Researcher: The target is a nucleotidyl transferase of the AbiEii/AbiGii toxin family, from unclassified Lentisphaerota: MNKVLIGGRALVALGSARNTLDIDYLVDDKSTSEMFIRKNGEDYCNANGSKFFKEIYDIEKDRQIASAQSLLELKAYGWVQHSLNGNWKKVTDYEYDIKFLVQNHNVRKLDIVQKYLSKSEFEEVTKFINNIKI

The starting design is a 69-residue minibinder: MALRSFSREELREIYELGKEIIESKDPVAVAKKLQKRFGIGSSDVSESVANSPARLWARRLLREAKELL

The two are predicted to dock like this:
């Protein structure tokens, strides 16, 4: 099963100063429909449990580390979910990560996540992204 | 957020405050009212809340309150 590095460790590989002990992967584990799996001290975002993760996985599946564009899509999705749940520490972390990607890797447009967000959710995350100064 | 524990009258007040968060020039101030009156958002939400995350949080709150009303 091919697994694609995402999350904080992927951002460190792209040059982020953020320290993290967490290891996050994008996988397509057909043995379960769970969206999130914790196994062997690692976290998995499962394509078989999410149409959004499946669309990103299909783009990235031949890579060891997710592209900056896909990381932006994943972080934007998570920023919305953590905002909705009031997980403010996570929101702050995700805002830092999104800012890093926009400022250092020439990404800003969201091409995929829009299909998986409400209109107001997409409007709010694009407001945040578009207000980031270069 | 356990909105089921609130009376129908309390849920109406929560709903109106949620609407106010979305439309306010100072959504954090309104979010603090919710925290003080109803204990909703008892984490550090009012200290770290930016306008966009606060509005998203309020939209979920409104959806949940509406389902119970």
């Amino acid at each position: 099963m091919n697994k694609v590095l995402i999350g904080g460790r992927a951002l460190v590989a792209l040059g982020s100063a953020r320290n993290t002990l967490d290891i996050d992967y994008l996988v397509d584990d057909k043995s379960t429909s769970e969206m999130f799996i914790r196994k062997n001290g690692e976290d998995y975002c499962n394509a078989n449990g999410s149409k959004f993760f499946k669309e990103i996985y299909d783009i990235e599946k031949d890579r060891q580390i997710a592209s900056a564009q896909s990381l932006l899509e994943l972080k934007a999705y998570g920023w919305v979910q953590h905002s909705l749940n009031g997980n403010w520490k996570k929101v702050t972390d995700y805002e830092y990560d999104i800012k890093f990607l926009v400022q250092n890797h020439n990404v800003r447009k969201l091409d995929i996540v829009q299909k998986y967000l409400s209109k107001s959710e997409f409007e709010e995350v694009t407001k945040f992204i578009n207000n980031i100064k270069i | 957020m356990a909105l089921r524990s609130f009376s129908r009258e309390e849920l109406r007040e929560i709903y109106e405050l949620g609407k106010e968060i979305i439309e306010s020039k100072d959504p954090v101030a309104v979010a603090k009212k919710l925290q003080k009156r109803f204990g909703i958002g008892s984490s550090d939400v009012s200290e770290s809340v930016a306008n966009s995350p606060a509005r998203l949080w309020a939209r979920r709150l409104l959806r949940e309150a509406k389902e119970l009303l």

What is the site like?

Modeller: It is mostly helical. The target offers aromatic W79, W88 and F128 and aliphatic V80, L84 and V91, among polar residues such as S83, N85 and S120 and charged E95, E121, E124 and K127. All the structures and outcomes here are computed, and none has been checked by experiment. Each mutant is compared with the reference, meaning the best design so far.

Researcher: What does W57->N do in the binder's third helix?

Modeller: The starting design has no reliable placement on the target, so W57 has no contacts to describe. The mutant ranks lower. Its placement is also uncertain, leaving the drop unexplained.

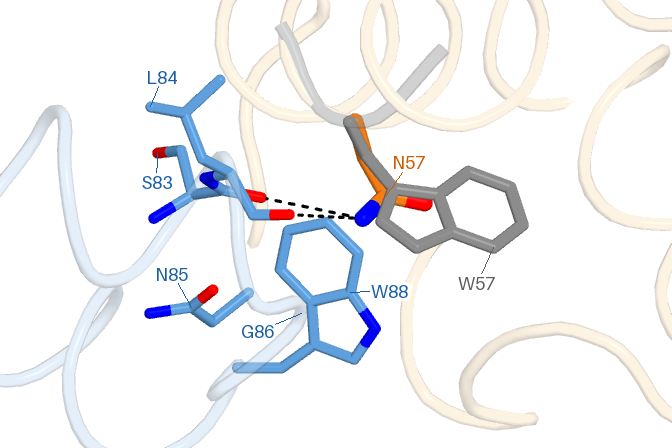
W57->N, with the old side chain in gray, the new one in orange, and target residues including L84 and W88 in blue. The close-ups each come from a single predicted structure, whose polar contacts are dashed; the description keeps to bonds found in a majority of the models.

Researcher: And P53->K, in the same helix?

Modeller: The proline's partners are likewise unknown. Lysine ranks lower, and there is still no dependable binding arrangement from which to read a cause.

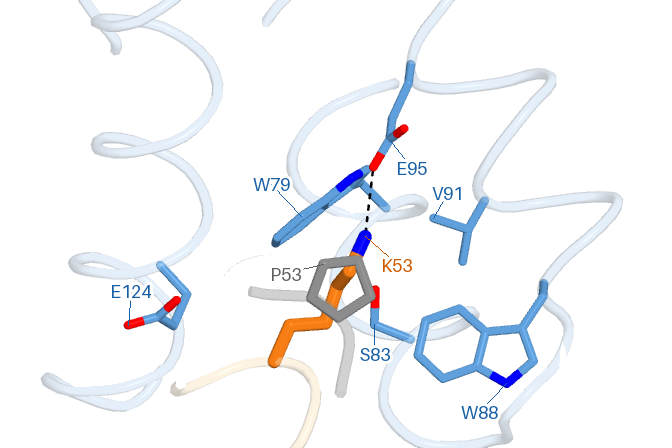
P53->K, with target residues including W79, W88 and V91.

Researcher: What about V45->F, in a binder loop?

Modeller: V45 has no assignable contacts either. The ranking hardly moves, and the larger, aromatic side chain leaves the binder's position unresolved. The starting design remains the reference.

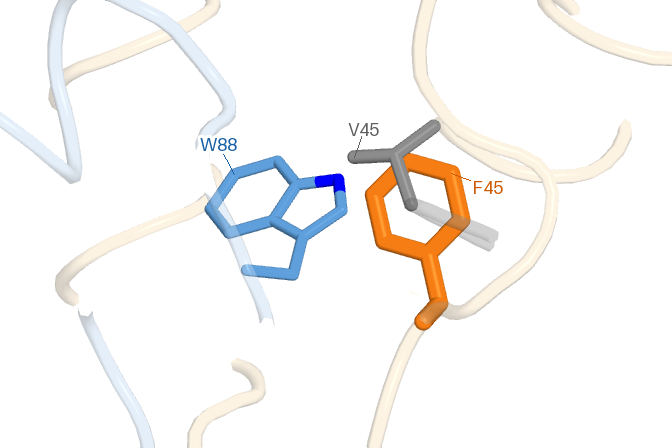
V45->F beside target W88.

Researcher: How does L17->G in the first helix fare?

Modeller: No target partner can be named for the leucine. This mutant ranks higher and becomes the reference, with an interface that can now be described. G17 itself makes no consistent contact with the target. Removing the side chain may alter how the binder's helices sit together, but the contacts don't establish that.

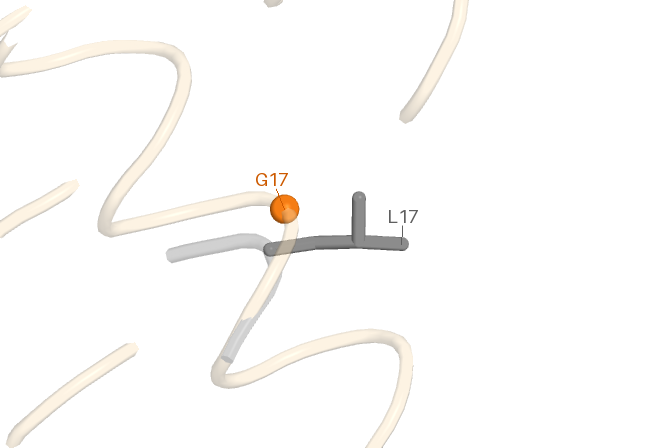
L17->G, with no target residue near enough to be drawn.

Researcher: With G17 in place, what does W57->Q do?

Modeller: In the reference, binder W57 rests against target W88. With glutamine the modelled interaction gets much weaker, and the binder loses its defined placement. A flexible polar amide probably cannot replace the broad surface that one tryptophan offers another.

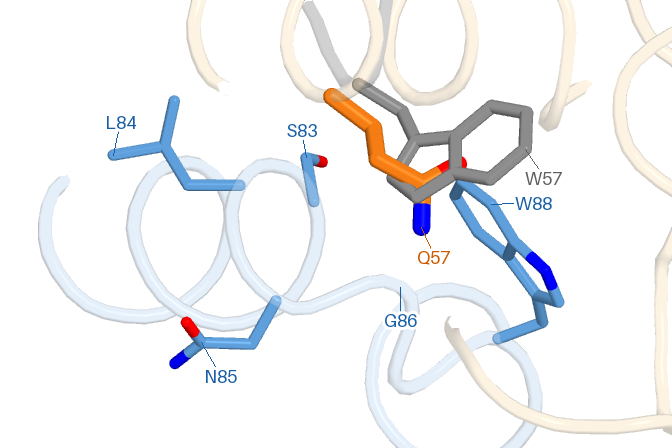
W57->Q near target S83, L84, N85, G86 and W88.

Researcher: What happens with V49->W?

Modeller: This loop valine also lies against target W88. The mutant ranks far lower, with no trustworthy arrangement of the complex. Tryptophan keeps the position hydrophobic, so its much greater bulk is the likely difficulty.

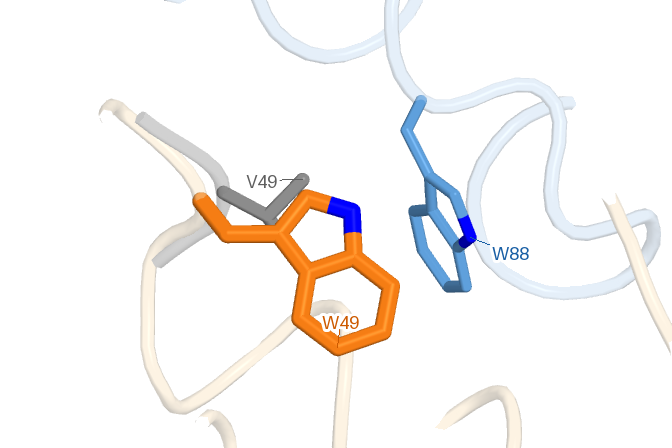
V49->W beside target W88.

Researcher: And L56->N in the third helix?

Modeller: Binder L56 sits among target W79, S83, E121 and E124. The predicted interaction weakens sharply, and no clear binding mode remains. Asparagine has a roughly similar branched shape, but it is polar and less favorable in helices, so it probably serves this packed position poorly.

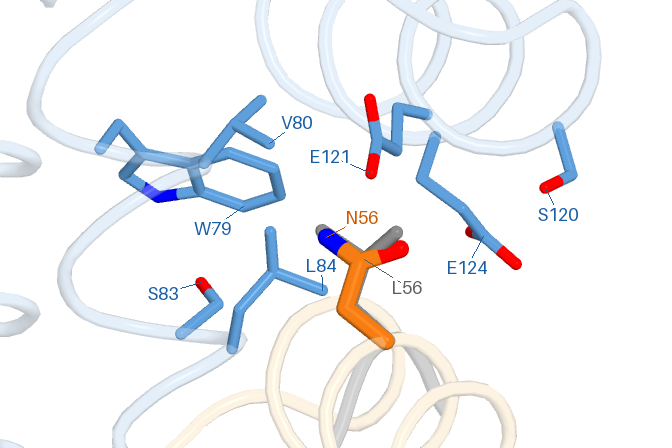
L56->N among target residues including W79, S83, E121 and E124.

Researcher: Further along that helix, what about R59->Y?

Modeller: The arginine touches target S120. The mutant ranks about level with the reference and isn't carried forward. Tyrosine still meets S120, while contacts from binder D44 to target K89 and binder P53 to target W88 drop out. Arginine's charge seems dispensable here.

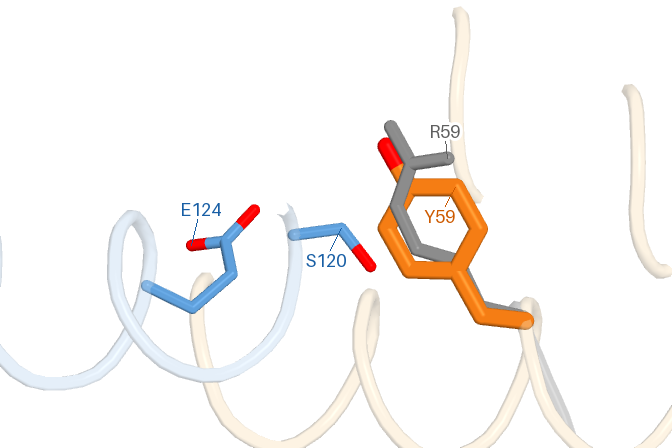
R59->Y with target S120 and E124.

Researcher: What does A50->S do in the loop before that helix?

Modeller: The alanine only grazes target E95. Serine makes the modelled interaction stronger and joins G17 in the reference. It forms a hydrogen bond to E95, although binder D44 loses contact with target K89. A small hydroxyl donor suits a nearby carboxylate, which plausibly accounts for the gain.

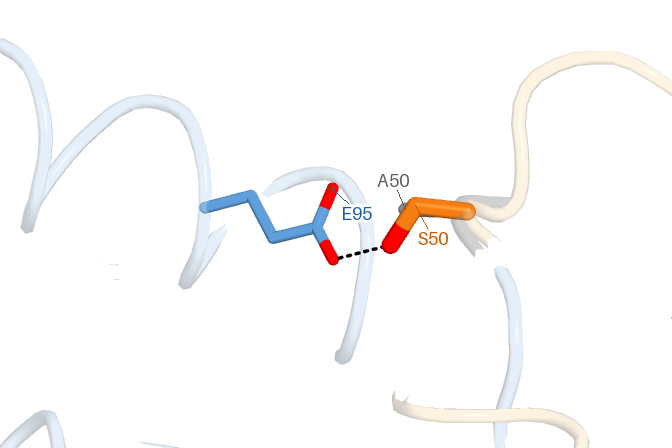
A50->S beside target E95.

Researcher: How about S52->N, early in the third helix?

Modeller: Binder S52 touches target W79 and E124 and hydrogen-bonds to the latter. The ranking is essentially unchanged, so serine stays. Asparagine preserves those interactions and also reaches target F128. Its amide apparently stands in for the hydroxyl, with no evident benefit from the added contact.

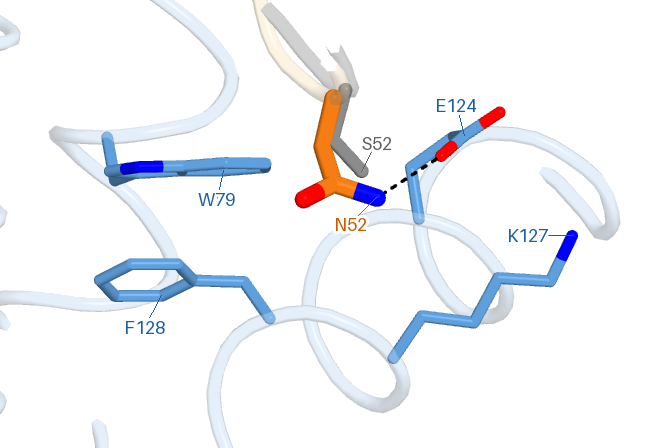
S52->N with target W79, E124, K127 and F128.

Researcher: What comes of L56->Q?

Modeller: The leucine is still nestled against target W79, S83, E121 and E124. Glutamine ranks far lower and leaves the binder without a settled position. It is longer than asparagine, which suggests that extra reach doesn't make an amide acceptable here.

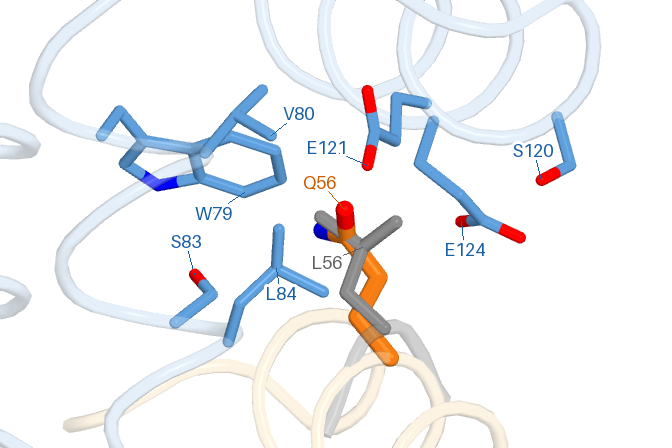
L56->Q among target residues including W79, V80, S83 and L84.

Researcher: And L56->S?

Modeller: Starting from those same leucine contacts, the modelled interaction gets much weaker. The complex is too uncertain to assign new ones. Serine is small and polar, and probably leaves empty the space that leucine fills.

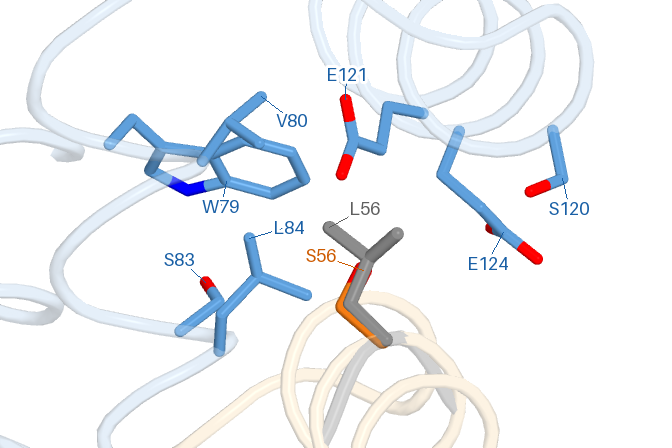
L56->S laid onto the reference's pose, near target residues including W79, S83 and E124.

Researcher: What about L56->K?

Modeller: Leucine's target neighbors include the acidic E121 and E124 as well as W79 and S83. Lysine ranks far lower, again with no reliable placement. Nearby acids don't guarantee that a positive charge helps. Together, the substitutions suggest that this position depends on nonpolar packing.

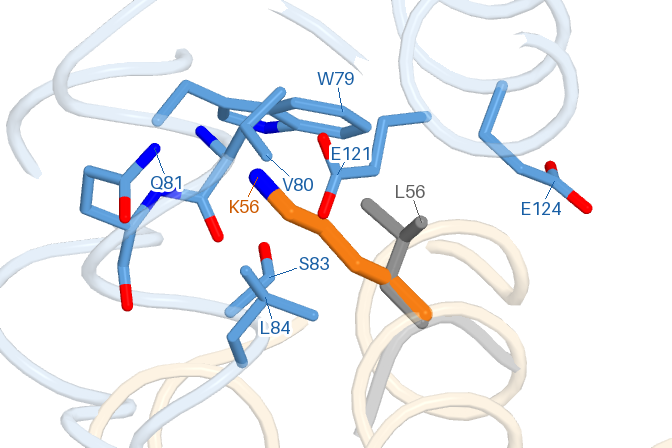
L56->K laid onto the reference's pose, near target residues including W79, E121 and E124.

Researcher: How does S52->T compare?

Modeller: The serine lies against target W79 and hydrogen-bonds to target E124. Threonine weakens the predicted interaction greatly, and the binding arrangement becomes uncertain. It keeps a hydroxyl, and the larger asparagine is tolerated, so size alone is an unlikely cause. Branching right next to the backbone may crowd the site or disturb the helix.

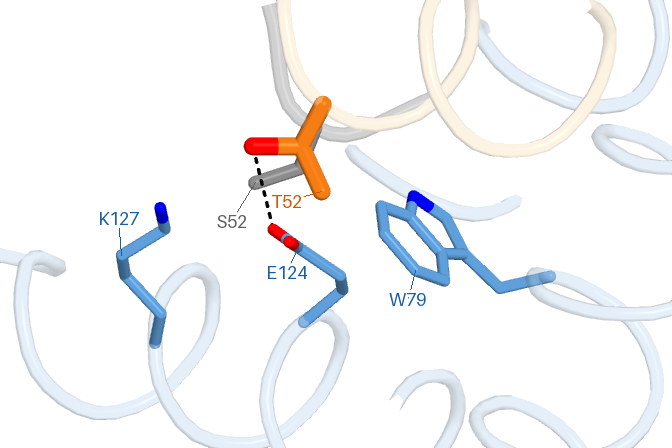
S52->T with target W79, E124 and K127.

Researcher: What does P53->I do?

Modeller: In this reference, the proline touches target W79, W88 and V91. The mutant falls far down the ranking and cannot be placed with confidence. Although those neighbors are hydrophobic, isoleucine may be too bulky to fit between them.

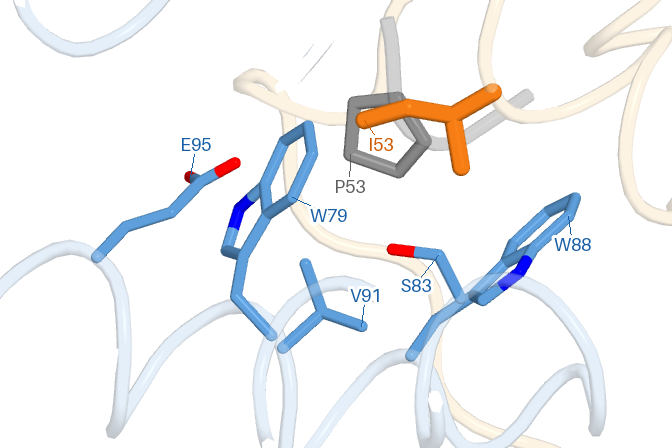
P53->I among target W79, S83, W88, V91 and E95.

Researcher: And Q35->R, in the binder's second helix?

Modeller: The glutamine just brushes target W88. There is no appreciable shift in rank, and the reference stands. Arginine contacts target G86 and W88 and hydrogen-bonds to the G86 backbone, while binder A54 gains contact with W88. Binder S42 loses its own bond to that backbone, so the gains and the loss may cancel.

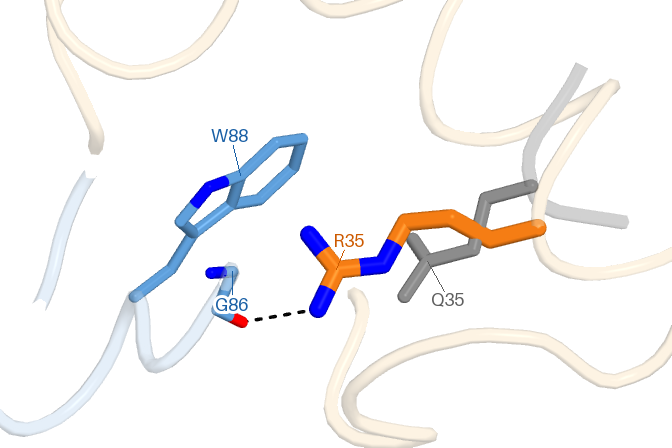
Q35->R with target G86 and W88.

Researcher: What happens with P53->A?

Modeller: The proline again starts against target W79, W88 and V91. The modelled interaction gets much stronger, and A53 enters the reference alongside G17 and S50. Alanine touches only W79, and binder R60 loses a hydrogen bond to the backbone of target L84, so the contacts alone don't explain the gain. A small residue that favors helices may let the binder seat more comfortably, which would fit the lower ranks of lysine and isoleucine.

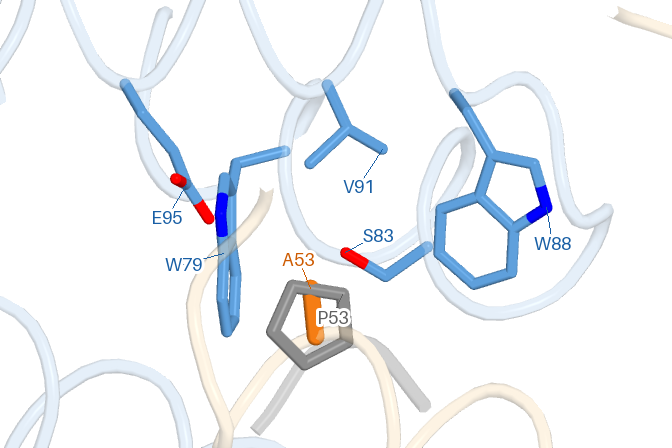
P53->A among target W79, S83, W88, V91 and E95.

Researcher: What about S46->P in the loop?

Modeller: The serine has no persistent target partner. Proline ranks higher and is carried forward. It lies against target W88, and binder L56 gains contact with target L84. Hydrogen bonds from binder S42 to target N87 and from binder S43 to the backbone of target W88 disappear. Proline's ring may more than compensate by adding nonpolar surface and stiffening the loop.

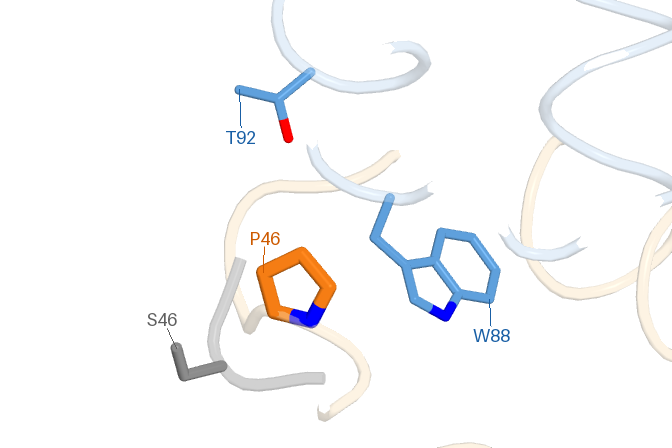
S46->P with target W88 and T92.

Researcher: How does W57->I fare?

Modeller: Binder W57 still leans on target W88. With isoleucine, the predicted interaction is far weaker, so tryptophan stays. I57 does touch W88, while binder S42 gains hydrogen bonds to the backbone of target G86 and binder P46 reaches target T92. Since asparagine and glutamine also rank lower, the likely requirement is a broad aromatic surface, which a smaller hydrophobic side chain doesn't supply.

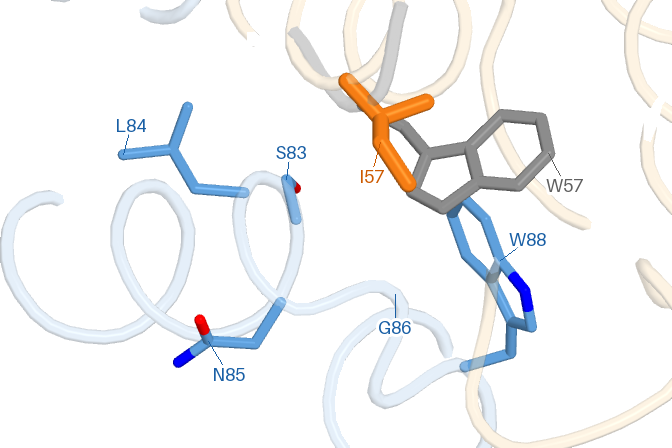
W57->I near target S83, L84, N85, G86 and W88.

Researcher: Which design is best overall?

Modeller: The one combining L17->G, S46->P, A50->S and P53->A. It ranks far above the start, and its interface is predicted with confidence. Its sequence is: MALRSFSREELREIYEGGKEIIESKDPVAVAKKLQKRFGIGSSDVPESVSNSAARLWARRLLREAKELL

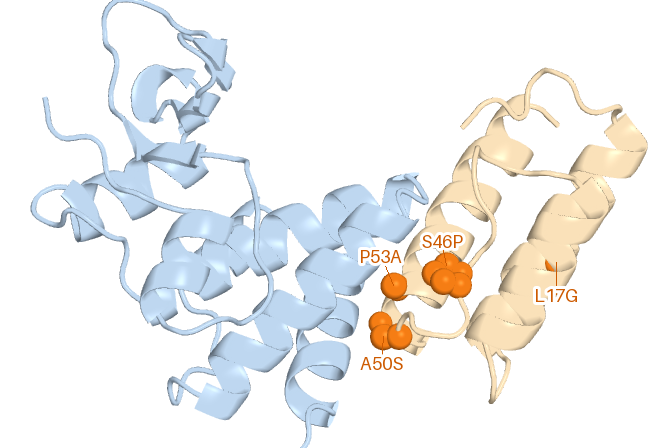
The whole final complex, with the target in pale blue, the binder in pale orange and the side chains that differ from the start as orange spheres.

Researcher: So what does this target want from a binder?

Modeller: The predictions favor a nonpolar center built from the binder's third helix and the preceding loop. Leucine at binder position 56 fits against target W79, V80, S83, L84, E121 and E124. Target W88 is met by binder W57 and the compact loop residues V45, P46 and V49. Beside target W79, binder position 53 does best with a small alanine.

Around that center, they favor small hydrogen-bond donors facing the target's acids: binder S50 for E95, and binder S52, or asparagine there, for E124. In the final model, binder R55 also forms a salt bridge with target E124, though it lies near the like-charged target K127, and binder R60 touches target L84 and hydrogen-bonds to target N85. No mutant tests either arginine. Glycine at binder position 17 is favored, apparently indirectly, while positions 35 and 59 each tolerate the one alternative tried.

On the binder, the predictions argue against polar or charged residues at 56, replacing the tryptophan at 57, bulky side chains at 49 or 53, and threonine at 52.